The target is phage tail assembly chaperone G from Bacillaceae, possibly a single domain of it: MIKLTLRNPETGKNNTYTETFVSSRHLREVVEFGTKTEKGELNEVEQLDEMITIVASAFSSENVTYDSILDGLSSNKLNETLDGIMTQILGGSDEDDESGKQKAEHTKSH

The starting binder is a nanobody, numbered sequentially rather than by an antibody scheme: DVQLVESGGGLVQPGGSLRLSCAASESIFRFDYMAWYRQGPGEQRELVAVISRGGPTAYADSVKGRFTISRDNAKNMVYLLMSNLRPEDTAVYYCNRVLGEPWGQGTQVTVSS

Predicted complex (target, then binder):
Amino acid sequence: MIKLTLRNPETGKNNTYTETFVSSRHLREVVEFGTKTEKGELNEVEQLDEMITIVASAFSSENVTYDSILDGLSSNKLNETLDGIMTQILGGSDEDDESGKQKAEHTKSH
Amino acid sequence: DVQLVESGGGLVQPGGSLRLSCAASESIFRFDYMAWYRQGPGEQRELVAVISRGGPTAYADSVKGRFTISRDNAKNMVYLLMSNLRPEDTAVYYCNRVLGEPWGQGTQVTVSS
Repeated sequence: MIKLTLRNPETGKNNTYTETFVSSRHLREVVEFGTKTEKGELNEVEQLDEMITIVASAFSSENVTYDSILDGLSSNKLNETLDGIMTQILGGSDEDDESGKQKAEHTKSH
Repeated sequence: DVQLVESGGGLVQPGGSLRLSCAASESIFRFDYMAWYRQGPGEQRELVAVISRGGPTAYADSVKGRFTISRDNAKNMVYLLMSNLRPEDTAVYYCNRVLGEPWGQGTQVTVSS
């Protein structure tokens, strides 16, 4: 599960977006990003752009976009927020173990 | 070539604590995302925790609030502090970069009364 809170610059209100299912495609994209960064294949602007693109694509909401991320996060929080979400994508994809434990808790009622 | 060495496992009673260590080669450790995995008897290896080079962490639901992953970038070390251990935490624990190969030998953690 991943969460992103964006400030709407016109209203000043925060909106929080949640995805409970993040596909293995997004996990692969995060790993590929890490590999490119290690090899020095991306400059700082390219790194930021790839992070924004991966994060935006992981949310189904049409309100999570490249622009809404740039406009909705303060400049001193942008990298930390994106890095945190990408880390959550890597940590949240263990579907078999989570399904098994949640099934055990709910199967008692059936 | 040995690139990953896990240590710190052992036999512990339920409710106990252990601190696992992972010494990684510089080439593996420079990767942005390092993780701990575990594999119980007859089970598939599962992700336990992940840490970004920048500091953010994520945990499997089964270990949240009990385990803490950390890294020391200057020493090429990754750690897993395990608290309030349960019998279901019994497994061989491995560290690696996310989706990395090859694997080290791992370190055995056994939680039994």

All structures and changes in binding described here are computed predictions, not measurements.

The first trial gives the binder histidine in place of Phe31 and arginine in place of Ser52, and it ranks far worse than the start. In CDR1, Phe31 lies against target Gly34 and Thr35, while Ser52 in CDR2 hydrogen-bonds to target Asp83. The variant cannot be placed reliably, so its contacts are unknown, but arginine may be too long for the serine's site.

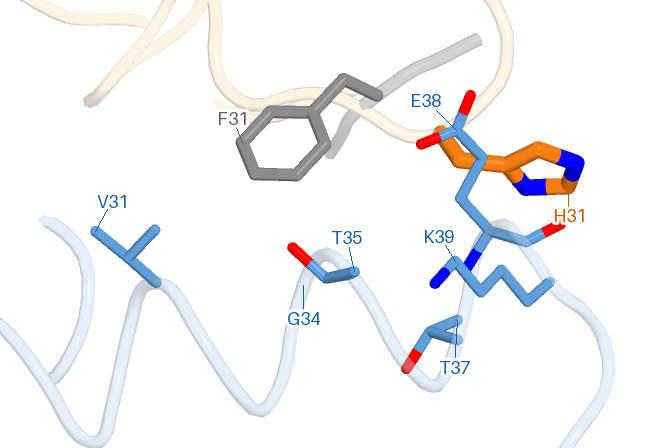
Histidine (orange) in place of Phe31 (gray) is overlaid on the starting pose, near target Gly34, Thr35 and Glu38 (blue). Here and below, any dashes link polar atoms that lie close in one sampled model; the text counts only contacts that most of the models share.

With tryptophan in place of Phe31 and tyrosine in place of Asp32, the binder is predicted to bind far better. Asp32 only grazes target Phe33, Gly34 and Thr37, whereas Tyr32 rests against all three and makes a backbone hydrogen bond with target Glu38. Trp31 gives up the phenylalanine's contacts and just brushes Glu38. Binder Tyr33 also reaches Gly34, while binder Leu99 leaves target Leu27. A ring plausibly covers the helix surface around a glycine better than a short acid does, though neither substitution is tested alone. This design becomes the current lead.

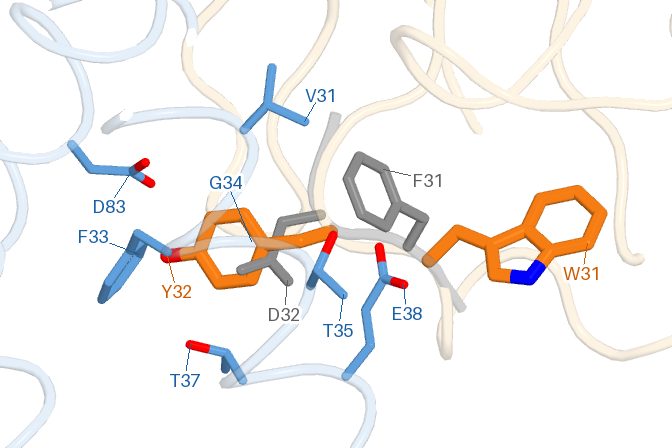
Tryptophan in place of Phe31 and tyrosine in place of Asp32 are shown with target Phe33, Gly34, Thr37 and Glu38.

Leucine in place of Tyr32, with serine in place of both Tyr33 and Ala58, makes predicted affinity fall sharply. In the current lead, Tyr33 touches target Val30, Gly34 and Leu90, bridging two helices, and Ala58 meets target Thr87 and Gln88. No dependable pose emerges, perhaps because removing both rings takes away much of the packing surface.

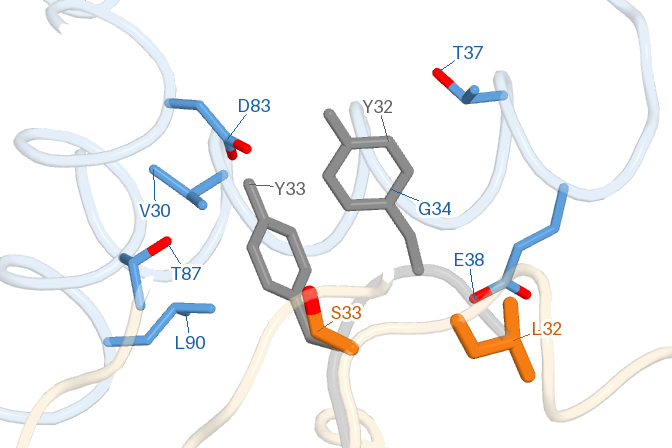
Leucine in place of Tyr32 and serine in place of Tyr33 are overlaid on the earlier pose, beside target Val30, Gly34 and Leu90.

The next trial, lysine in place of Trp31 and phenylalanine in place of Arg97, ranks worse. Lys31 forms a salt bridge with target Glu38, but the bridge from CDR3 Arg97 to that residue disappears, and Phe97 finds no lasting partner. Binder Thr57 also loses its backbone hydrogen bond to target Gln88. New hydrogen bonds from binder Tyr32 and Asp61 to target Asp83 and Ser93, respectively, apparently do not compensate.

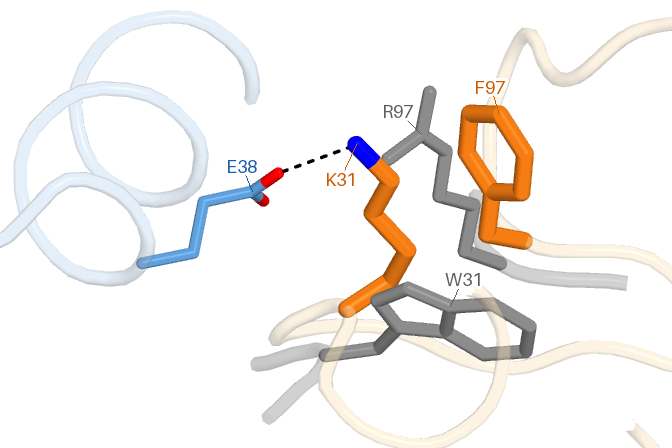
Lysine in place of Trp31 and phenylalanine in place of Arg97 appear with target Glu38.

A variant with methionine in place of Tyr32 and tyrosine in place of Ser52 is far less likely to bind, by the model. Its position on the target is uncertain. Losing the ring against target Phe33 and Thr37 could be responsible, as could crowding where the serine bonds to target Asp83.

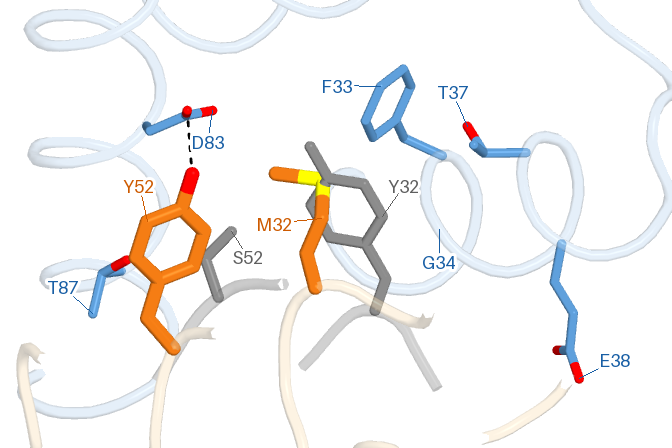
Methionine in place of Tyr32 and tyrosine in place of Ser52 are drawn with target Phe33, Thr37 and Asp83.

Glutamate in place of Tyr33, asparagine in place of Pro56 and lysine in place of Thr57 together rank far worse. Pro56 normally sits against target Asp83, Gly84 and Thr87, next to the backbone bond made by binder Thr57. The new contacts are unresolved, although a carboxylate probably suits target Val30 and Leu90 poorly.

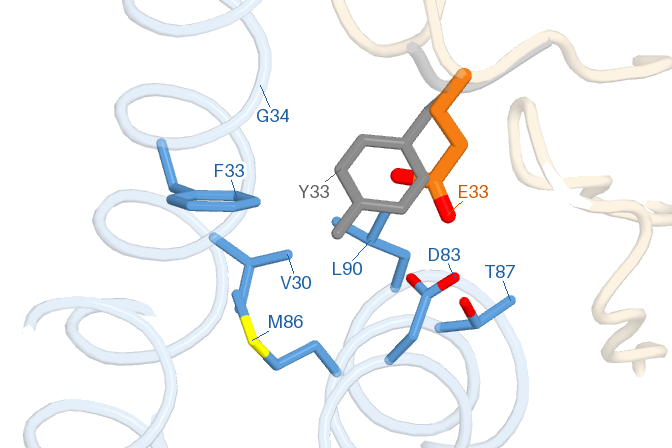
Glutamate in place of Tyr33 is overlaid on the earlier pose, among target Val30, Met86 and Leu90.

With tyrosine in place of Val50 and asparagine in place of Ser52, the design is expected to be a much weaker binder. Val50 fits against target Thr87 and Leu90, along the helix that Ser52 also engages. Both replacements are larger and may hold CDR2 away, but there is no trustworthy pose to confirm this.

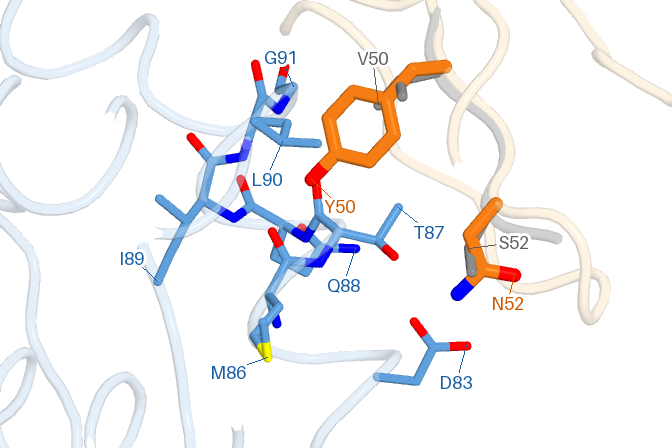
Tyrosine in place of Val50 and asparagine in place of Ser52 are superimposed on the earlier pose, near target Asp83, Thr87 and Leu90.

Tyrosine in place of Gly55, serine in place of Tyr59 and leucine in place of Val98 bring a large fall in predicted affinity. Gly55 and Tyr59 only skim target Asp83 and Gly91, respectively, while Val98 leans on target Leu90. The variant has no well-defined placement, and these contacts do not reveal the cause.

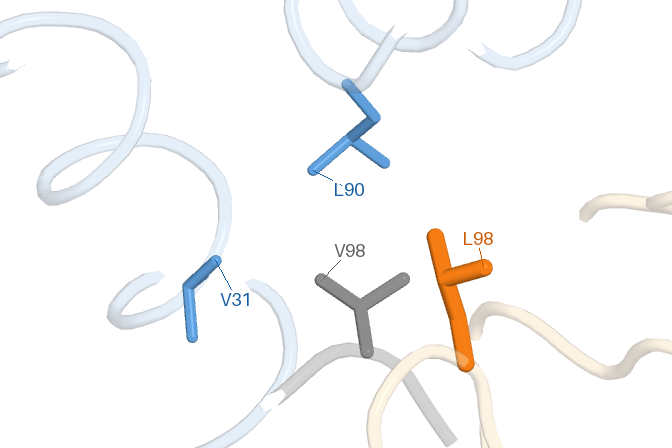
Leucine in place of Val98 is shown with target Val31 and Leu90.

Phenylalanine in place of Tyr59 and isoleucine in place of Leu99 leave predicted binding about the same. Either ring grazes target Gly91, suggesting that the hydroxyl matters little. Ile99 trades the leucine's packing against target Val31 for light contact with both Leu27 and Val31, and binder Arg97 gains a hydrogen bond to target Thr35. Neither substitution is kept.

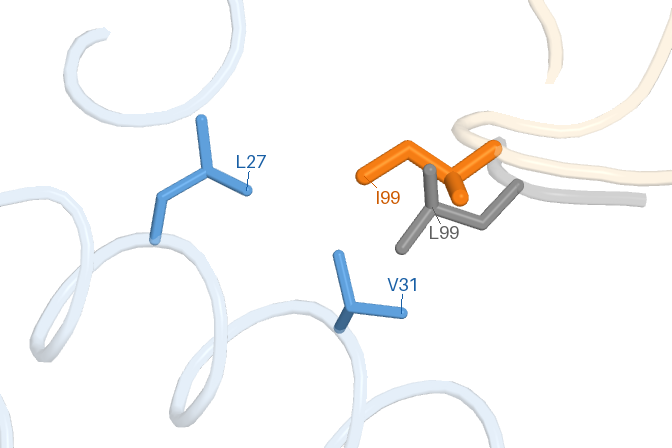
Isoleucine in place of Leu99 appears with target Leu27 and Val31.

Glutamine in place of Trp31, tested alone, is predicted to bind worse. Both side chains make only marginal contact with target Glu38, yet that residue loses its backbone hydrogen bond with binder Tyr32 and its salt bridge with binder Arg97. Tyr32 gains a bond to target Asp83. The tryptophan may therefore help indirectly, by positioning nearby residues.

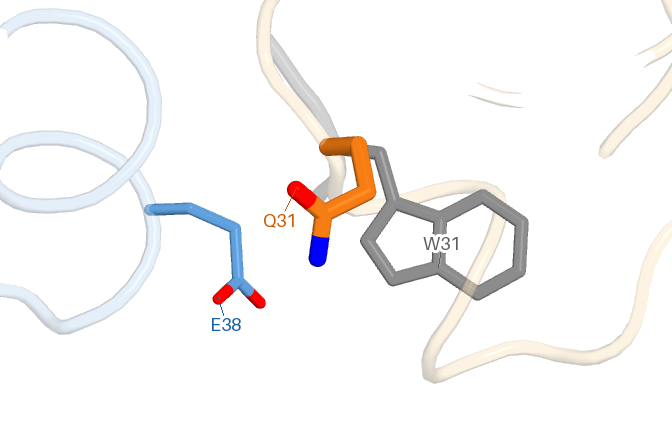
Glutamine in place of Trp31 is drawn beside target Glu38.

A trial with alanine in place of both Gly54 and Arg97, plus valine in place of Ala58, ranks worse. Position 54 still just reaches target Asp83, and Val58 adds target Gly91 to its contacts, but the salt bridge to target Glu38 is gone. The binder shifts, losing the Thr57 backbone bond while Tyr32 bonds to target Asp83 and Leu99 meets target Leu27. Both variants lacking Arg97 thus rank lower, which suggests, without isolating it, that its charge is useful.

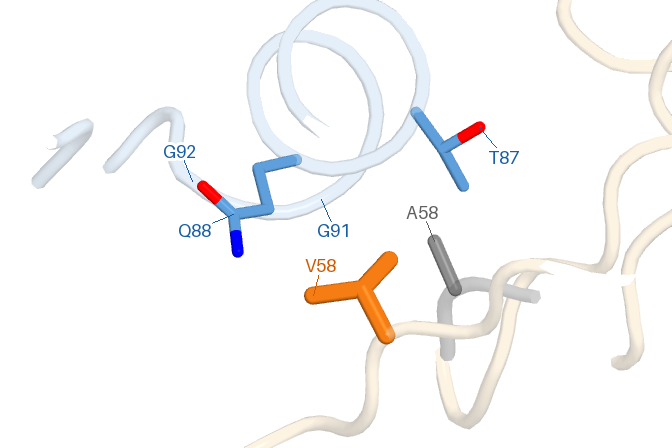
Valine in place of Ala58 is shown with target Thr87, Gln88 and Gly91.

Given aspartate in place of Tyr32, isoleucine in place of Val50 and phenylalanine in place of Leu99, the nanobody is much less likely to bind, by the model. It settles into no clear pose. Aspartate at position 32 scarcely reaches the target in the starting design, so its return is a plausible cause, though added bulk near target Leu90 or Val31 may contribute.

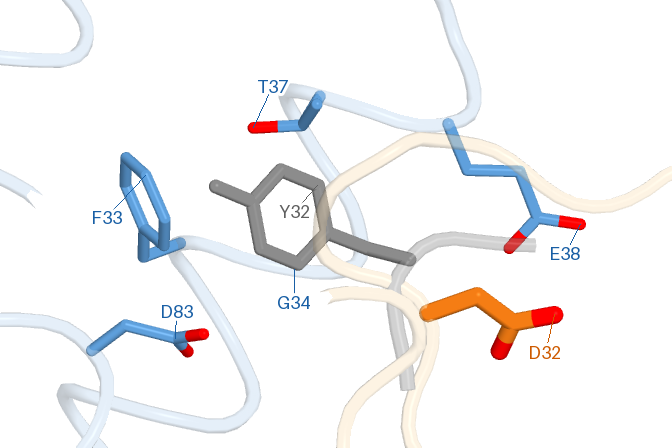
Aspartate in place of Tyr32 appears with target Phe33, Gly34 and Thr37.

Predicted affinity falls steeply with arginine in place of both Tyr32 and Tyr33 and asparagine in place of Ser52. No new contacts can be assigned with confidence. Two flexible, positive side chains are probably poor replacements for rings covering the nonpolar target residues Val30, Phe33 and Leu90.

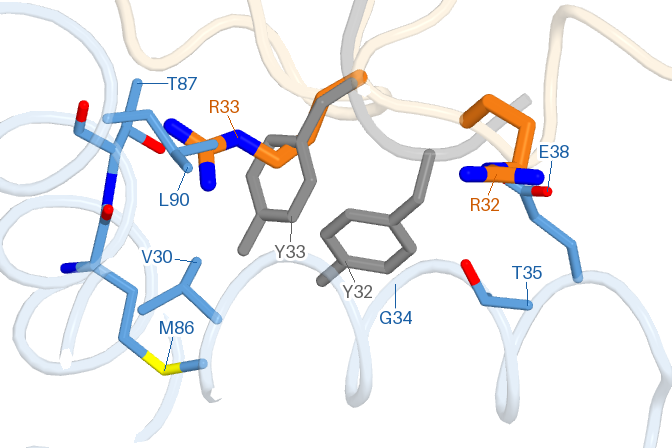
Arginines in place of Tyr32 and Tyr33 are overlaid on the earlier pose, near target Val30, Glu38 and Leu90.

Glutamine in place of Pro56, on its own, is expected to give a stronger binder. Gln56 covers the same target residues as the proline, Asp83, Gly84 and Thr87, and binder Tyr32 gains a hydrogen bond to Asp83. That bond also appears in lower-ranked variants, so it is not a sufficient explanation. A flexible, polar residue may simply fit this partly polar surface better. Gln56 joins the current lead.

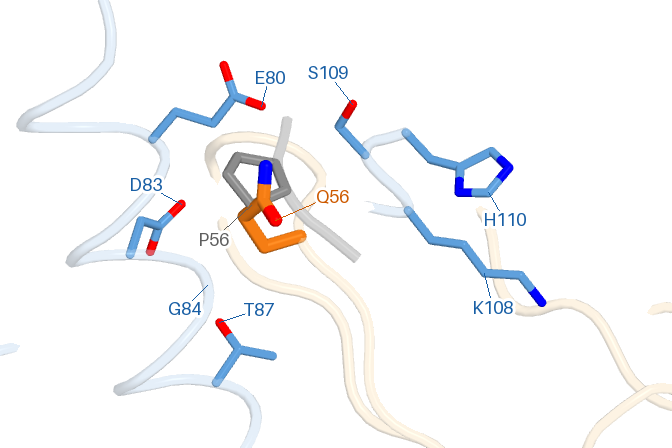
Glutamine in place of Pro56 is drawn with target Asp83, Gly84 and Thr87.

Glutamate in place of Gly55 ranks about level with the current lead and is not retained. Neither residue keeps a contact with the target, which is consistent with the lack of effect.

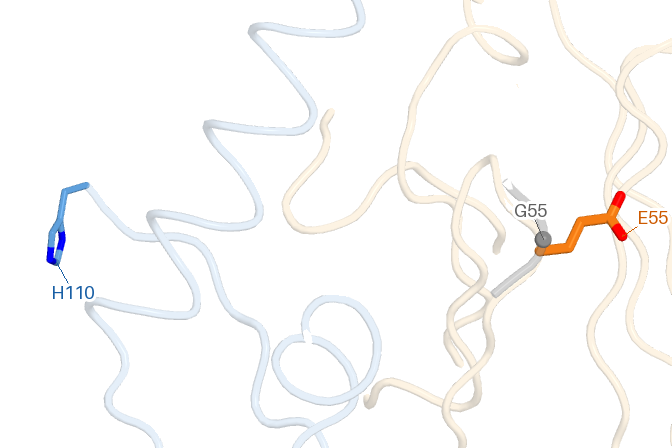
Glutamate in place of Gly55 is shown with target His110.

The design with phenylalanine in place of Arg30, arginine in place of Tyr33 and histidine in place of Leu99 is predicted to bind far worse. Arg30 only brushes target Glu38 and Leu99 touches target Val31, whereas Tyr33 spans two helices. As in every trial replacing Tyr33, no reliable pose is found, which points to that ring, although it is never changed alone.

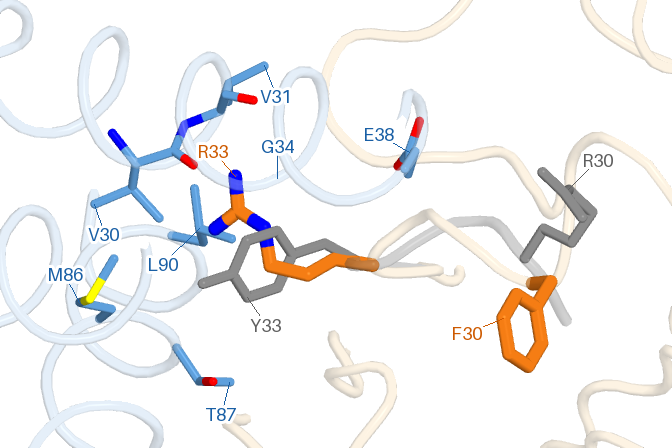
Phenylalanine in place of Arg30 and arginine in place of Tyr33 are superimposed on the earlier pose, with target Val30, Glu38 and Leu90.

Tyrosine in place of Gln56 and glutamate in place of Ala58 rank far worse. Tyr56 leaves target Thr87 to touch and hydrogen-bond with target Glu80, and Glu58 extends to target Gly91. Meanwhile, binder Tyr32 and Thr57 lose their bonds to target Asp83 and Gln88. The larger side chains may gain their contacts at the expense of the loop's close fit.

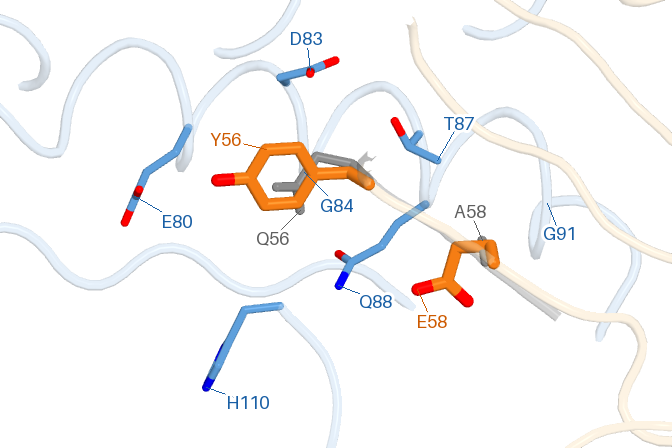
Tyrosine in place of Gln56 and glutamate in place of Ala58 appear with target Glu80, Thr87, Gln88 and Gly91.

With alanine in place of Phe29, lysine in place of Arg30 and glutamate in place of Leu99, predicted affinity rises. Position 29 still makes no lasting contact, Lys30 grazes target Glu38 as the arginine does, and Glu99 keeps the packing against target Val31. Binder Tyr33 gains contact with target Thr87, while binder Tyr32 stops packing against Glu38. These small differences do not explain the improvement. All three substitutions pass into the current lead.

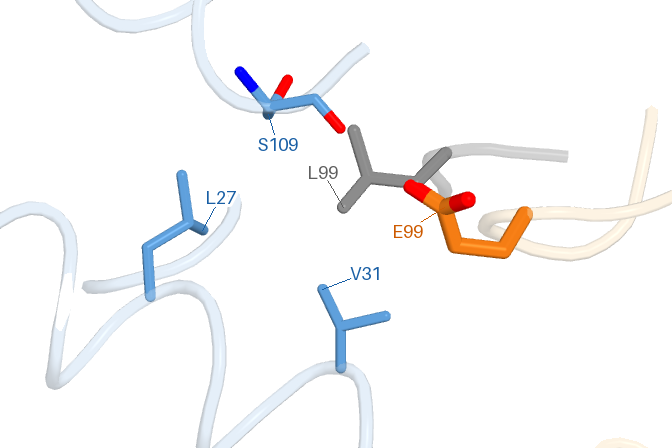
Glutamate in place of Leu99 is drawn with target Leu27 and Val31.

Asparagine in place of Lys30 and phenylalanine in place of Glu99 leave predicted affinity essentially unchanged, and the current lead stands. Asn30 remains at the fringe of target Glu38, and Phe99 reaches target Leu27 as well as Val31. That gain may be offset as binder Trp31 loses its packing against Glu38 and binder Tyr32 its bond to target Asp83.

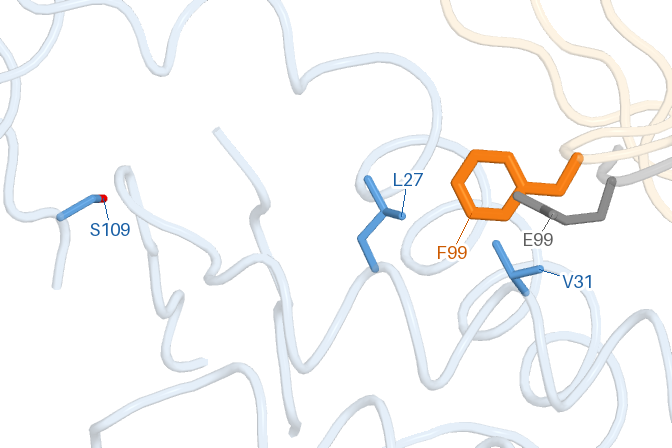
Phenylalanine in place of Glu99 is shown with target Leu27 and Val31.

The best design overall carries Ala29, Lys30, Trp31, Tyr32, Gln56 and Glu99, has a confidently modelled interface and ranks far better than the start: DVQLVESGGGLVQPGGSLRLSCAASESIAKWYYMAWYRQGPGEQRELVAVISRGGQTAYADSVKGRFTISRDNAKNMVYLLMSNLRPEDTAVYYCNRVEGEPWGQGTQVTVSS

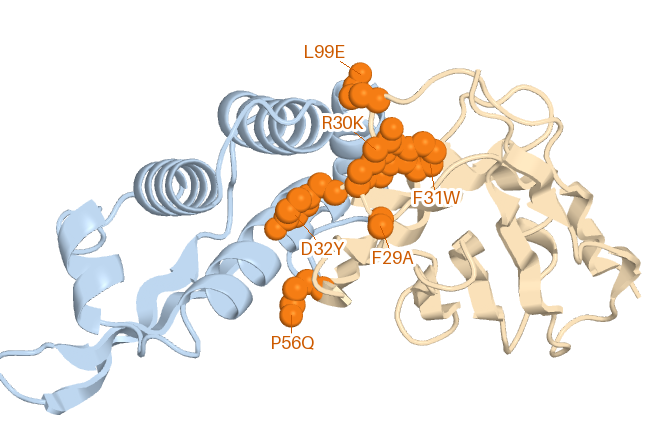
The whole final complex shows the target in pale blue and the binder in pale orange, with side chains that differ from the start as orange spheres.

The predictions favor a binder that lays aromatic CDR1 side chains across this target's helices. Tyr32 covers target Phe33 and Thr37 and bonds to Asp83, while Tyr33 spans target Val30, Gly34, Thr87 and Leu90. At position 31, beside target Glu38, tryptophan is preferred to glutamine.

In CDR2, they favor compact residues: Val50 against target Leu90, Ser52 bonded to target Asp83, and Ala58 against target Thr87 and Gln88, with the Thr57 backbone bond intact. Glutamine is preferred to proline at position 56. Basic side chains complete the modelled interface, with binder Arg97 and Lys64 forming salt bridges to target Glu38 and Asp94, and binder Arg53 bonding to target Gln47, though only Arg97 is tested. Binder positions 30 and 99 accept varied chemistry, and position 55 tolerates glutamate.

The predictions disfavor replacing either CDR1 tyrosine, enlarging positions 50, 52 or 58, and removing Arg97, although each of these cautions rests on trials with several substitutions at once.